# A nanobody against an archaeal cupin

The target is a cupin from a Thermoproteota archaeon, possibly one domain of a larger protein: MPKRLVEKPWGREFLIVDEPEYAAKILEMREGKPTSLHFHPLKKETLYVVSGRLRVETSERDYELSPGDEVTIEPGTEHRIVPLEDSQVLEVSTQPKDDTVRVSDPYRRAKVEKVA

The binder is a nanobody of 118 residues, which starts as: QVKLEESGGGLVQAGGSLRLSCAASGSTISTYNMGWFRQAPGKEREFVADIQSSEDRTYYADSVKGRFTIYRDNYKNTVYLQMNSLKPEDTAVYYCNANDPDTEEMYWGQGTQVTVSS

Structure prediction before any mutation:
């Protein structure tokens, strides 16, 4: 059973393991709904595709992942996950699990005002 | 729905100090991750400092670690960046950012110029 469920613009996030040294989440991602571009100052994470297909865009290179594939994102690496199909992804990581710094937001740009 | 207004920038000699302020309106900042980014002419915007809504954990870019301190005052709905031991390389427009960690909504201020002369 998940310890926490969070609704996201791209789908849902289930925290399933929350130990002092490591954490794990299931990401339910909807086709065509990318995450924000973001990075983690301290968290190292590995994304493992359980089902579906996704592209992981990073500052270093892009990856296309199918079920059974994985990619490890080092701390400080800007990345975005782009689901090419509805996907389930296992994220395992170090702590802190919640050190996200967002660089851009692909969904909430409807306001006419921008940085002055 | 959050509006951010930076202030406190200016011209300062190398080795000097400045404190930037980012006043928020429209919502309280207590549940937001707040941060500072900067952009020098001809360069991409880069991360400077972040203070998380969770436990007020702070993170800094390596280039400013030990010299800059981010902190917030939830009663004044304001986040600050104390910048000490300034270097010419710190010259940039500094932007305040608010990010809701659950909805992923982001808000940016208009920026405040910091110029460090040698």
């Amino acid at each position: 059973m998940p310890k926490r469920l969070v609704e996201k613009p791209w789908g849902r996030e289930f925290l399933i393991v929350d130990e002092p040294e490591y954490a794990a989440k299931i990401l339910e991602m909807r086709e065509g709904k990318p995450t924000s571009l973001h990075f983690h100052p301290l968290k190292k994470e590995t994304l493992y595709v359980v089902s579906g297909r996704l592209r992981v865009e990073t500052s270093e290179r892009d990856y296309e992942l199918s079920p059974g594939d994985e990619v490890t994102i080092e701390p400080g690496t800007e990345h975005r996950i782009v689901p090419l199909e509805d996907s389930q992804v296992l994220e395992v990581s170090t702590q802190p699990k919640d050190d996200t710094v967002r660089v851009s937001d692909p969904y909430r740009r409807a306001k006419v005002e921008k940085v002055a | 729905q959050v509006k951010l207004e930076e202030s406190g920038g200016g011209l300062v000699q190398a080795g000097g100090s400045l404190r930037l302020s980012c006043a928020a309106s429209g919502s309280t900042i207590s549940t937001y991750n707040m941060g500072w980014f900067r952009q020098a002419p001809g360069k991409e915007r880069e991360f400077v400092a972040d203070i998380q809504s969770s436990e007020d954990r702070t993170y800094y870019a390596d280039s400013v670690k030990g010299r800059f301190t981010i902190y917030r005052d939830n009663y004044k709905n304001t986040v600050y960046l104390q910048m000490n031991s300034l270097k010419p390389e710190d010259t940039a427009v500094y932007y305040c950012n608010a990010n809701d960690p659950d909805t992923e909504e982001m808000y940016w201020g208009q920026g405040t110029q910091v110029t460090v002369s040698s």

The site centers on a target strand running from V101 to S104. Around it lie the target's F39, P41 and L42, an acidic loop bearing D98 and D99, and a loop bearing K8, P9 and W10. The binder's CDR3 meets the strand and the K8 loop, while CDR2 and the framework cover V101, the F39 patch and the acidic loop.

Every structure and every effect on binding described here comes from computation, with no experiment behind it. Numbering runs sequentially along each chain and follows no antibody scheme. Edits are always to the binder, and each design is built from and compared with the incumbent, the best design so far.

## CDR3 between the target's K8 and R102

What follows from N to S at position 99 together with E to W at position 104? Both old residues lie in CDR3. N99 hydrogen-bonds to the target's R102, while E104 forms salt bridges with the target's K8 and R102, rests on P9 and hydrogen-bonds to W10.

Prediction: The pair is strongly deleterious, leaving no reliable pose. Removing an acid from between two positive side chains is a plausible cause, though neither edit is tested alone.

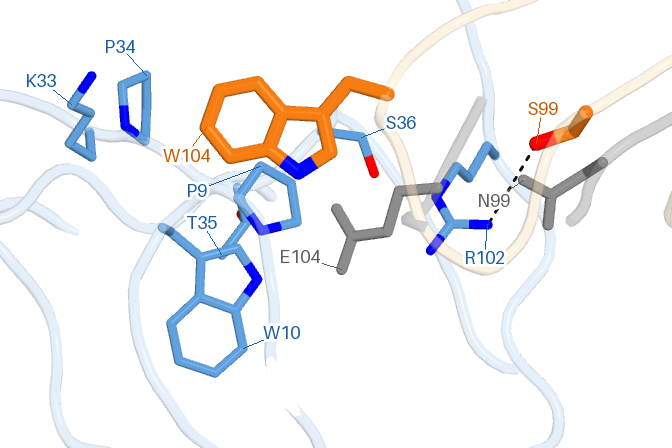
The edits at positions 99 and 104 near target P9, W10 and R102, with old side chains in gray, new ones in orange and target residues in blue. In every panel, a dashed line is a polar contact in that particular model; the discussion ignores those that don't recur across predictions.

How does D to K at position 102 fare? This CDR3 aspartate forms a salt bridge with the target's R4 and lies against V6.

Prediction: The edit is about neutral, and the incumbent stays. The lysine only grazes the target's E7, K8 and P9. Since the charge can be reversed, the bridge to R4 appears dispensable.

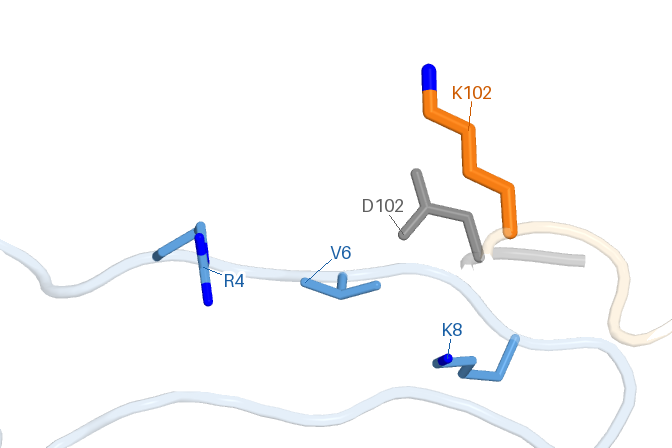
D to K at position 102, with target R4, V6 and K8.

What about N to G at position 33 with D to L at position 102? N33, in CDR1, brushes the target's T100, and D102 again starts with its bridge to the target's R4.

Prediction: This design is deleterious. The glycine has no lasting contact, and the leucine skims the target's V6, E7 and K8. The pose shifts, and the binder's R57 loses its salt bridge with the target's D98. Because lysine is tolerated at 102, losing the acid is unlikely to be the whole explanation.

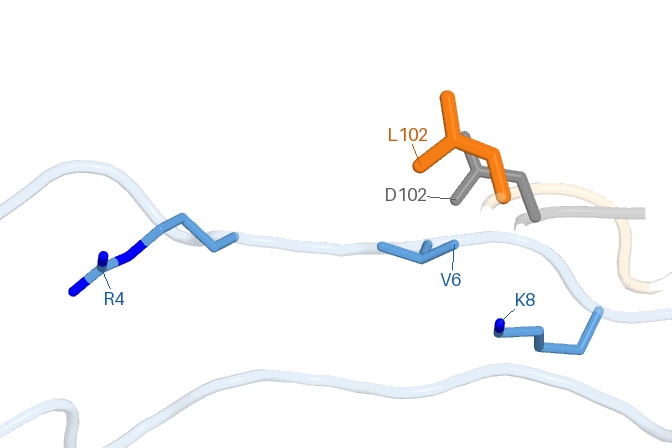
D to L at position 102, with target R4, V6 and K8.

Suppose CDR3 takes T to K at position 103 and E to D at position 104? T103 lightly touches the target's P9, and E104 bridges the target's K8 and R102.

Prediction: The effect is strongly deleterious, and the model cannot place the binder with confidence. Aspartate keeps the charge but is one carbon shorter and may not reach both partners. The added lysine could also be repelled by the target's K8.

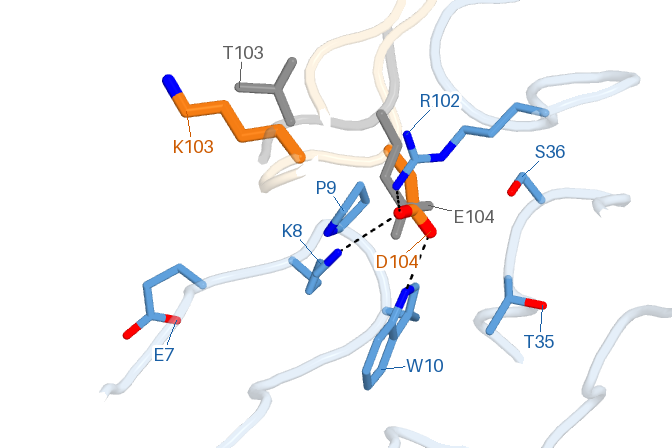
The edits at positions 103 and 104, with target K8, P9, W10 and R102.

What does N to R at position 99 do by itself? The asparagine sits against the target's R102 and hydrogen-bonds to it.

Prediction: It is deleterious. The binder adopts a different pose, in which the arginine makes only glancing contact with the target's D98, D99 and T100. A long, positive side chain probably sits poorly beside the target's own arginine.

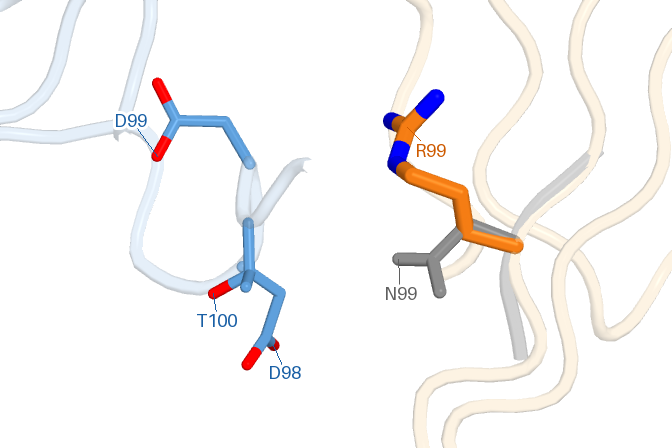
N to R at position 99, with the old binder laid onto the new pose beside target D98, D99 and T100.

## Along the target strand from V101 to S104

What comes of R to P at position 57 and M to P at position 106? R57, in CDR2, pairs with the target's D98, and M106, in CDR3, lies along target residues R102 to D105.

Prediction: Together they are strongly deleterious, and no dependable pose emerges. Proline restricts the backbone and lacks an amide hydrogen, so either edit could distort its loop as well as remove contacts.

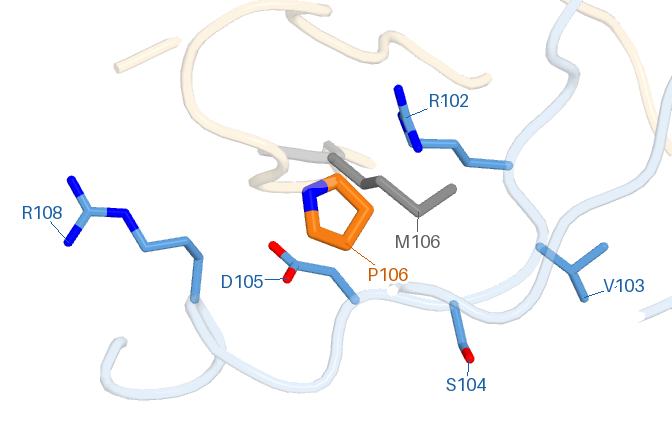
M to P at position 106, laid onto the earlier design's pose beside target R102 to D105.

How does the binder respond to N to H at position 99 with M to V at position 106? Both old residues contact the target's R102, and M106 continues along V103, S104 and D105.

Prediction: The pair is beneficial, and this design becomes the incumbent. H99 packs against the target's V101 and R102 and hydrogen-bonds to the R102 backbone, while V106 covers R102 to S104. Elsewhere, the binder's F37 meets target F39, and its N97 and E104 gain hydrogen bonds to the backbones of target R102 and S36, respectively. The binder's R57 loses its salt bridge. A flat ring and a compact branched side chain may seat CDR3 better on the strand, but the credit cannot be divided.

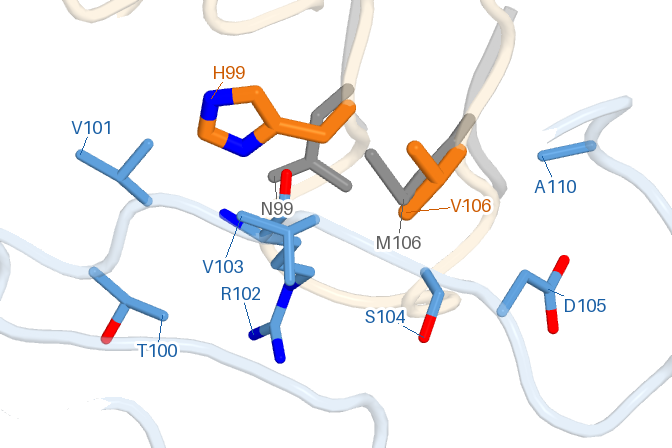
The edits at positions 99 and 106, with target V101 to D105.

What happens with E to Q at position 105? This CDR3 glutamate has just a faint contact with the target's D105.

Prediction: The edit proves strongly deleterious, with no trustworthy pose. The contacts do not explain this. The charge may help to shape CDR3 or attract nearby target arginines.

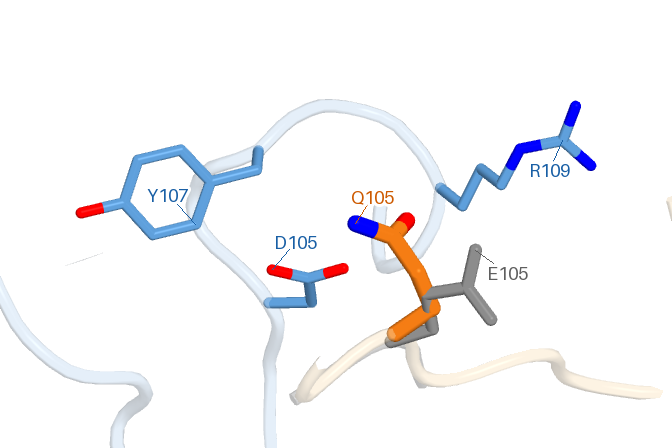
E to Q at position 105, with target D105, Y107 and R109.

And if E to Q at position 105 comes with V to R at position 106? E105 brushes the target's D105, and V106 rests on target R102, V103 and S104.

Prediction: This too is strongly deleterious, and the placement is uncertain. The glutamine does as much alone, so we learn little about the arginine except that it offers no rescue.

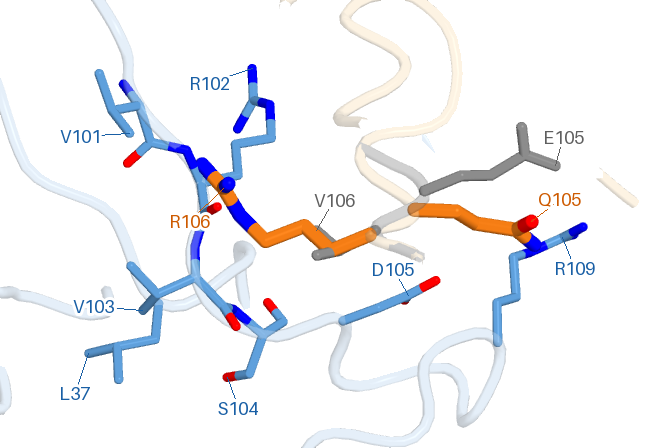
The edits at positions 105 and 106, laid onto the earlier design's pose beside target V101 to D105.

## Where CDR2 and CDR3 flank the strand

What is the effect of D to S at position 50 with D to E at position 102? D50, in CDR2, packs against the target's V101. In the incumbent, D102 only skirts target V6 to P9.

Prediction: The design is strongly deleterious and yields no convincing pose. Position 102 has already accepted lysine, which points toward the loss of D50, although the glutamate cannot be cleared.

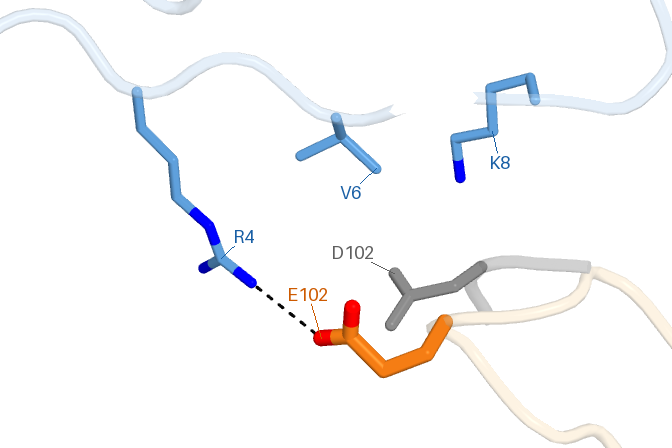
D to E at position 102, with target R4, V6 and K8.

How do D to Y at position 100 and V to I at position 106 work out in CDR3? The backbone of D100 hydrogen-bonds to the target's R102, and V106 lies on target R102 to S104.

Prediction: They are strongly deleterious. Y100 hardly reaches the target's R102, while I106 packs on target R102, V103 and D105 and bonds to D105 through its own backbone. The binder gains other contacts, including a salt bridge from its D102 to target R4. However, its N97 and H99 lose their hydrogen bonds to the target's R102 backbone, and its R57 loses one to the D98 backbone. Those bonds may matter more than the ones gained.

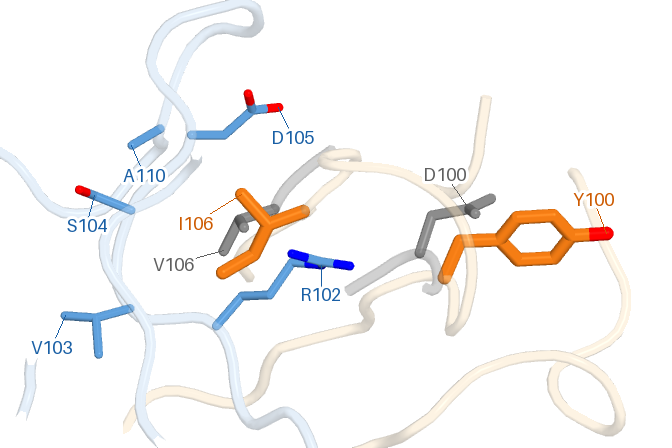
The edits at positions 100 and 106, with target R102 to D105.

What of E to Q at position 105 with V to A at position 106? The glutamate grazes the target's D105, and the valine covers the target strand.

Prediction: The outcome is strongly deleterious, with no settled pose. Alanine offers less packing surface, but the glutamine is enough to account for the result.

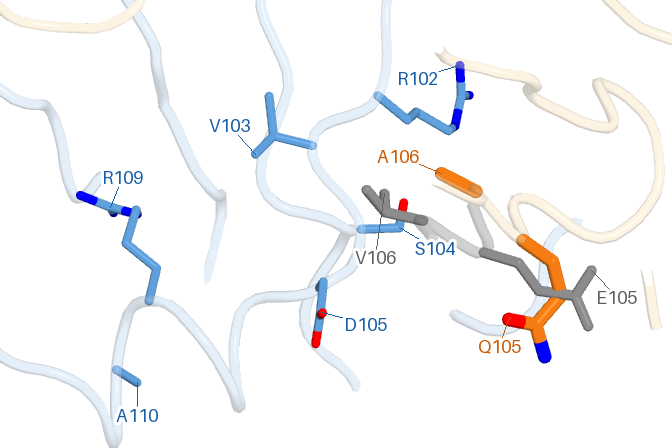
The edits at positions 105 and 106, with target R102 to D105 and R109.

How much changes with R to K at position 57? In the incumbent, this arginine hydrogen-bonds to the backbone of the target's D98.

Prediction: The edit is strongly deleterious, and confidence in the pose is lost. Positive charge alone seems insufficient. Arginine's longer reach and flat group of hydrogen-bond donors may be what suits this loop.

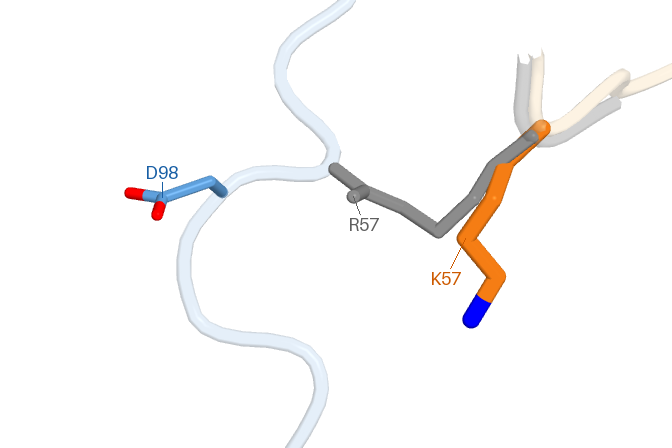
R to K at position 57, with target D98.

What results from D to E at position 102 plus V to L at position 106? D102 lightly contacts target V6 to P9, and V106 packs along target R102 to S104.

Prediction: The pair is strongly deleterious, giving no reliable placement. Leucine branches farther from the backbone and may fit less well than valine. Yet both designs carrying glutamate at 102 fare badly, so the cause remains open.

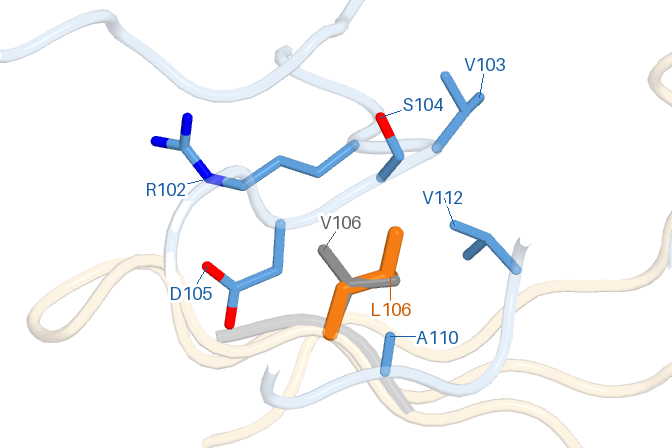
V to L at position 106, laid onto the earlier design's pose beside target R102 to D105.

Where do Y to L at position 59 and Y to P at position 107 lead? Y59, in CDR2, lies against the target's P41, L42 and D99. The binder's Y107, in CDR3, has no persistent target contact.

Prediction: The effect is strongly deleterious, and no credible pose is found. Leucine may cover that patch less well than an aromatic ring, or proline may disturb the base of CDR3.

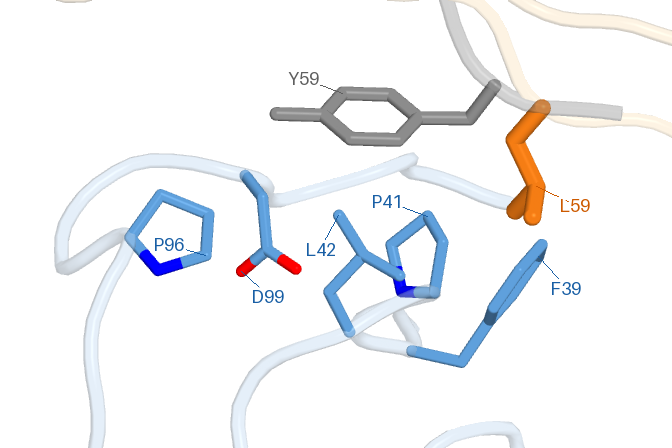
Y to L at position 59, with target F39, P41, L42 and D99.

What if CDR3 carries N to F at position 97 and D to I at position 100? N97 hydrogen-bonds to the backbone of the target's R102, and D100 bonds to that residue through its own backbone.

Prediction: This design is strongly deleterious, and its pose is unresolved. Phenylalanine cannot supply asparagine's side-chain hydrogen bond, and isoleucine might reshape the loop. Either could loosen the modelled hold on the strand.

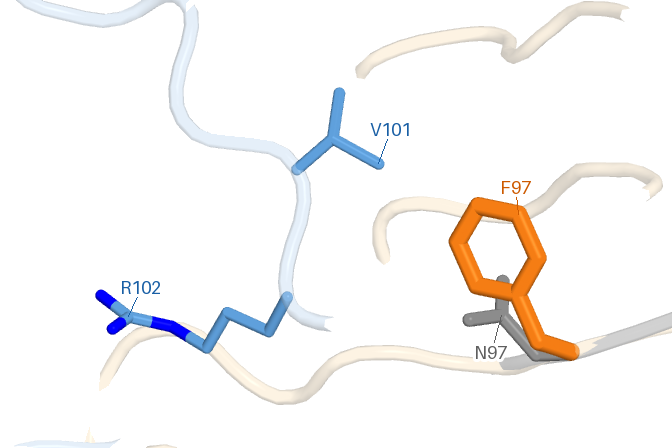
N to F at position 97, laid onto the earlier design's pose beside target V101 and R102.

## The rim of the interface

How does T to F at position 103 play out? The threonine, in CDR3, just brushes the target's P9.

Prediction: The edit is deleterious. F103 bonds through its backbone to the target's R102, and the binder's R57 regains its salt bridge with target D98. But the binder's E104 loses its bridge to target K8 and its packing on R102, though it now packs on W10, and a backbone bond to K8 passes from binder P101 to D102. The bulky ring probably pulls E104 out of position.

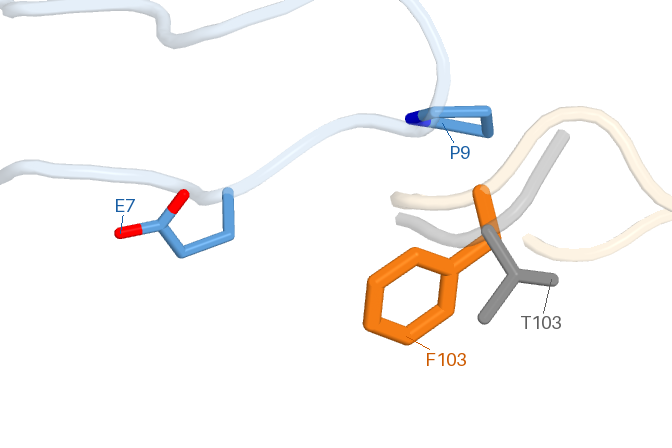
T to F at position 103, with target E7 and P9.

What does Y to W at position 107 bring? This tyrosine, at the base of CDR3, makes no consistent contact with the target.

Prediction: The edit is beneficial, and the design takes over as incumbent. W107 packs against the target's R108, and the binder's F47 reaches target P41, although binder H99 and P101 each lose a hydrogen bond to target R102. The larger ring plausibly supplies a face on which the arginine can rest.

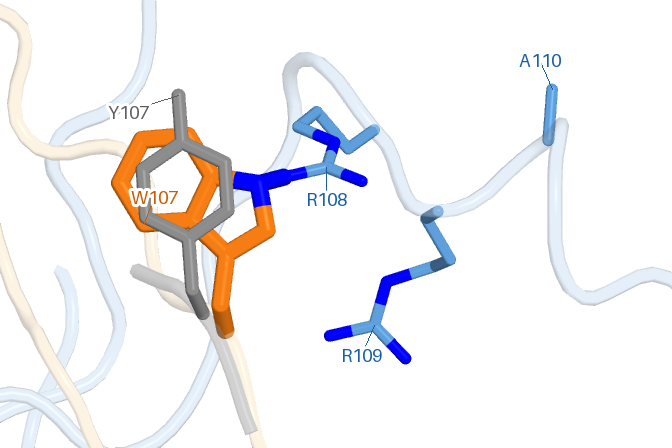
Y to W at position 107, with target R108, R109 and A110.

What follows from N to G at position 33 with S to G at position 53? N33, in CDR1, grazes the target's T100 and R102, while S53, in CDR2, has no stable target contact.

Prediction: The pair is beneficial and gives a new incumbent. Neither glycine keeps steady contact with the target, but the binder's Q52 now packs on target D99, and its E104 hydrogen-bonds to target S36. Extra room or backbone freedom may let neighboring residues settle. Glycine at 33 also appears in an earlier deleterious design, so any benefit from it may depend on context.

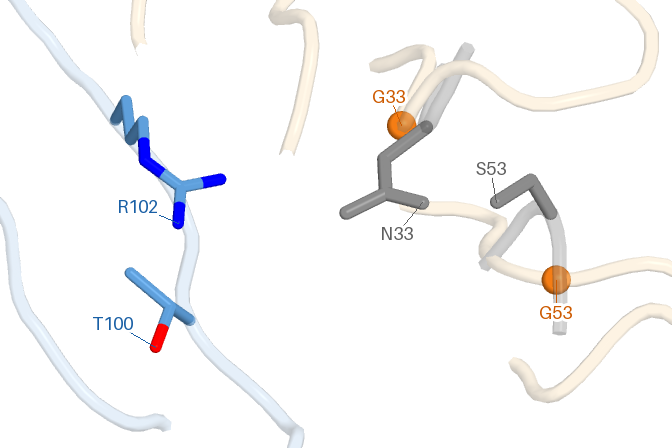
The edits at positions 33 and 53, with target T100 and R102.

## What the target asks of a binder

The best design overall carries G33, G53, H99, V106 and W107. It is predicted to be a large improvement on the start, with a confidently modelled interface: QVKLEESGGGLVQAGGSLRLSCAASGSTISTYGMGWFRQAPGKEREFVADIQGSEDRTYYADSVKGRFTIYRDNYKNTVYLQMNSLKPEDTAVYYCNAHDPDTEEVWWGQGTQVTVSS

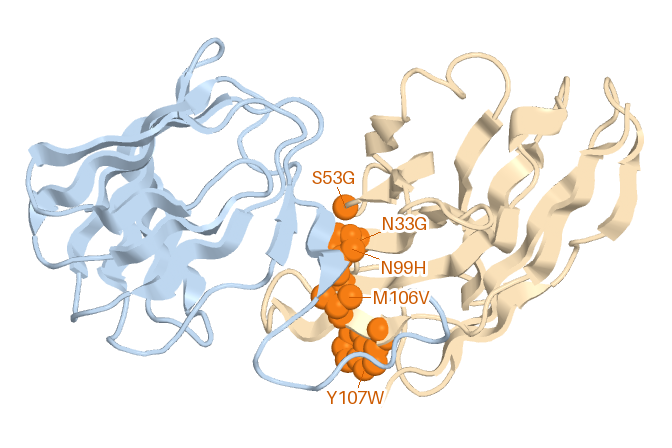
The whole final complex, with the target in pale blue, the binder in pale orange and side chains that differ from the start as orange spheres.

The predictions favor a binder that follows the target strand closely. The binder's N97 and framework W108 hydrogen-bond to the backbones of target R102 and V103, while histidine at 99 and valine at 106, favored as a pair, pack along the strand. Glutamate at binder position 104 bridges the target's K8 and R102 and hydrogen-bonds to W10 and S36. Both designs that replace it fare badly, though each carries a second edit.

Beside the strand, the models keep aromatic side chains at binder positions 37, 47 and 59 over the target's F39, V101, P41 and L42, with the binder's D50 against V101. The acidic target loop is met by binder Q52 and R57. At the rim, the predictions favor tryptophan at 107, although its contact with target R108 is not among those of the final model, and the paired glycines at 33 and 53.

The clearest things to avoid, each predicted to be deleterious alone, are lysine at binder position 57, arginine at 99, phenylalanine at 103 and glutamine at 105. Prolines in the binding loops and bulky hydrophobic residues at 97 or 100 are suspect, but appear only alongside other edits. Contacts alone are an incomplete guide: in these predictions the salt bridge to target R4 is expendable, while the binder's E105, which scarcely meets the target, needs to be kept.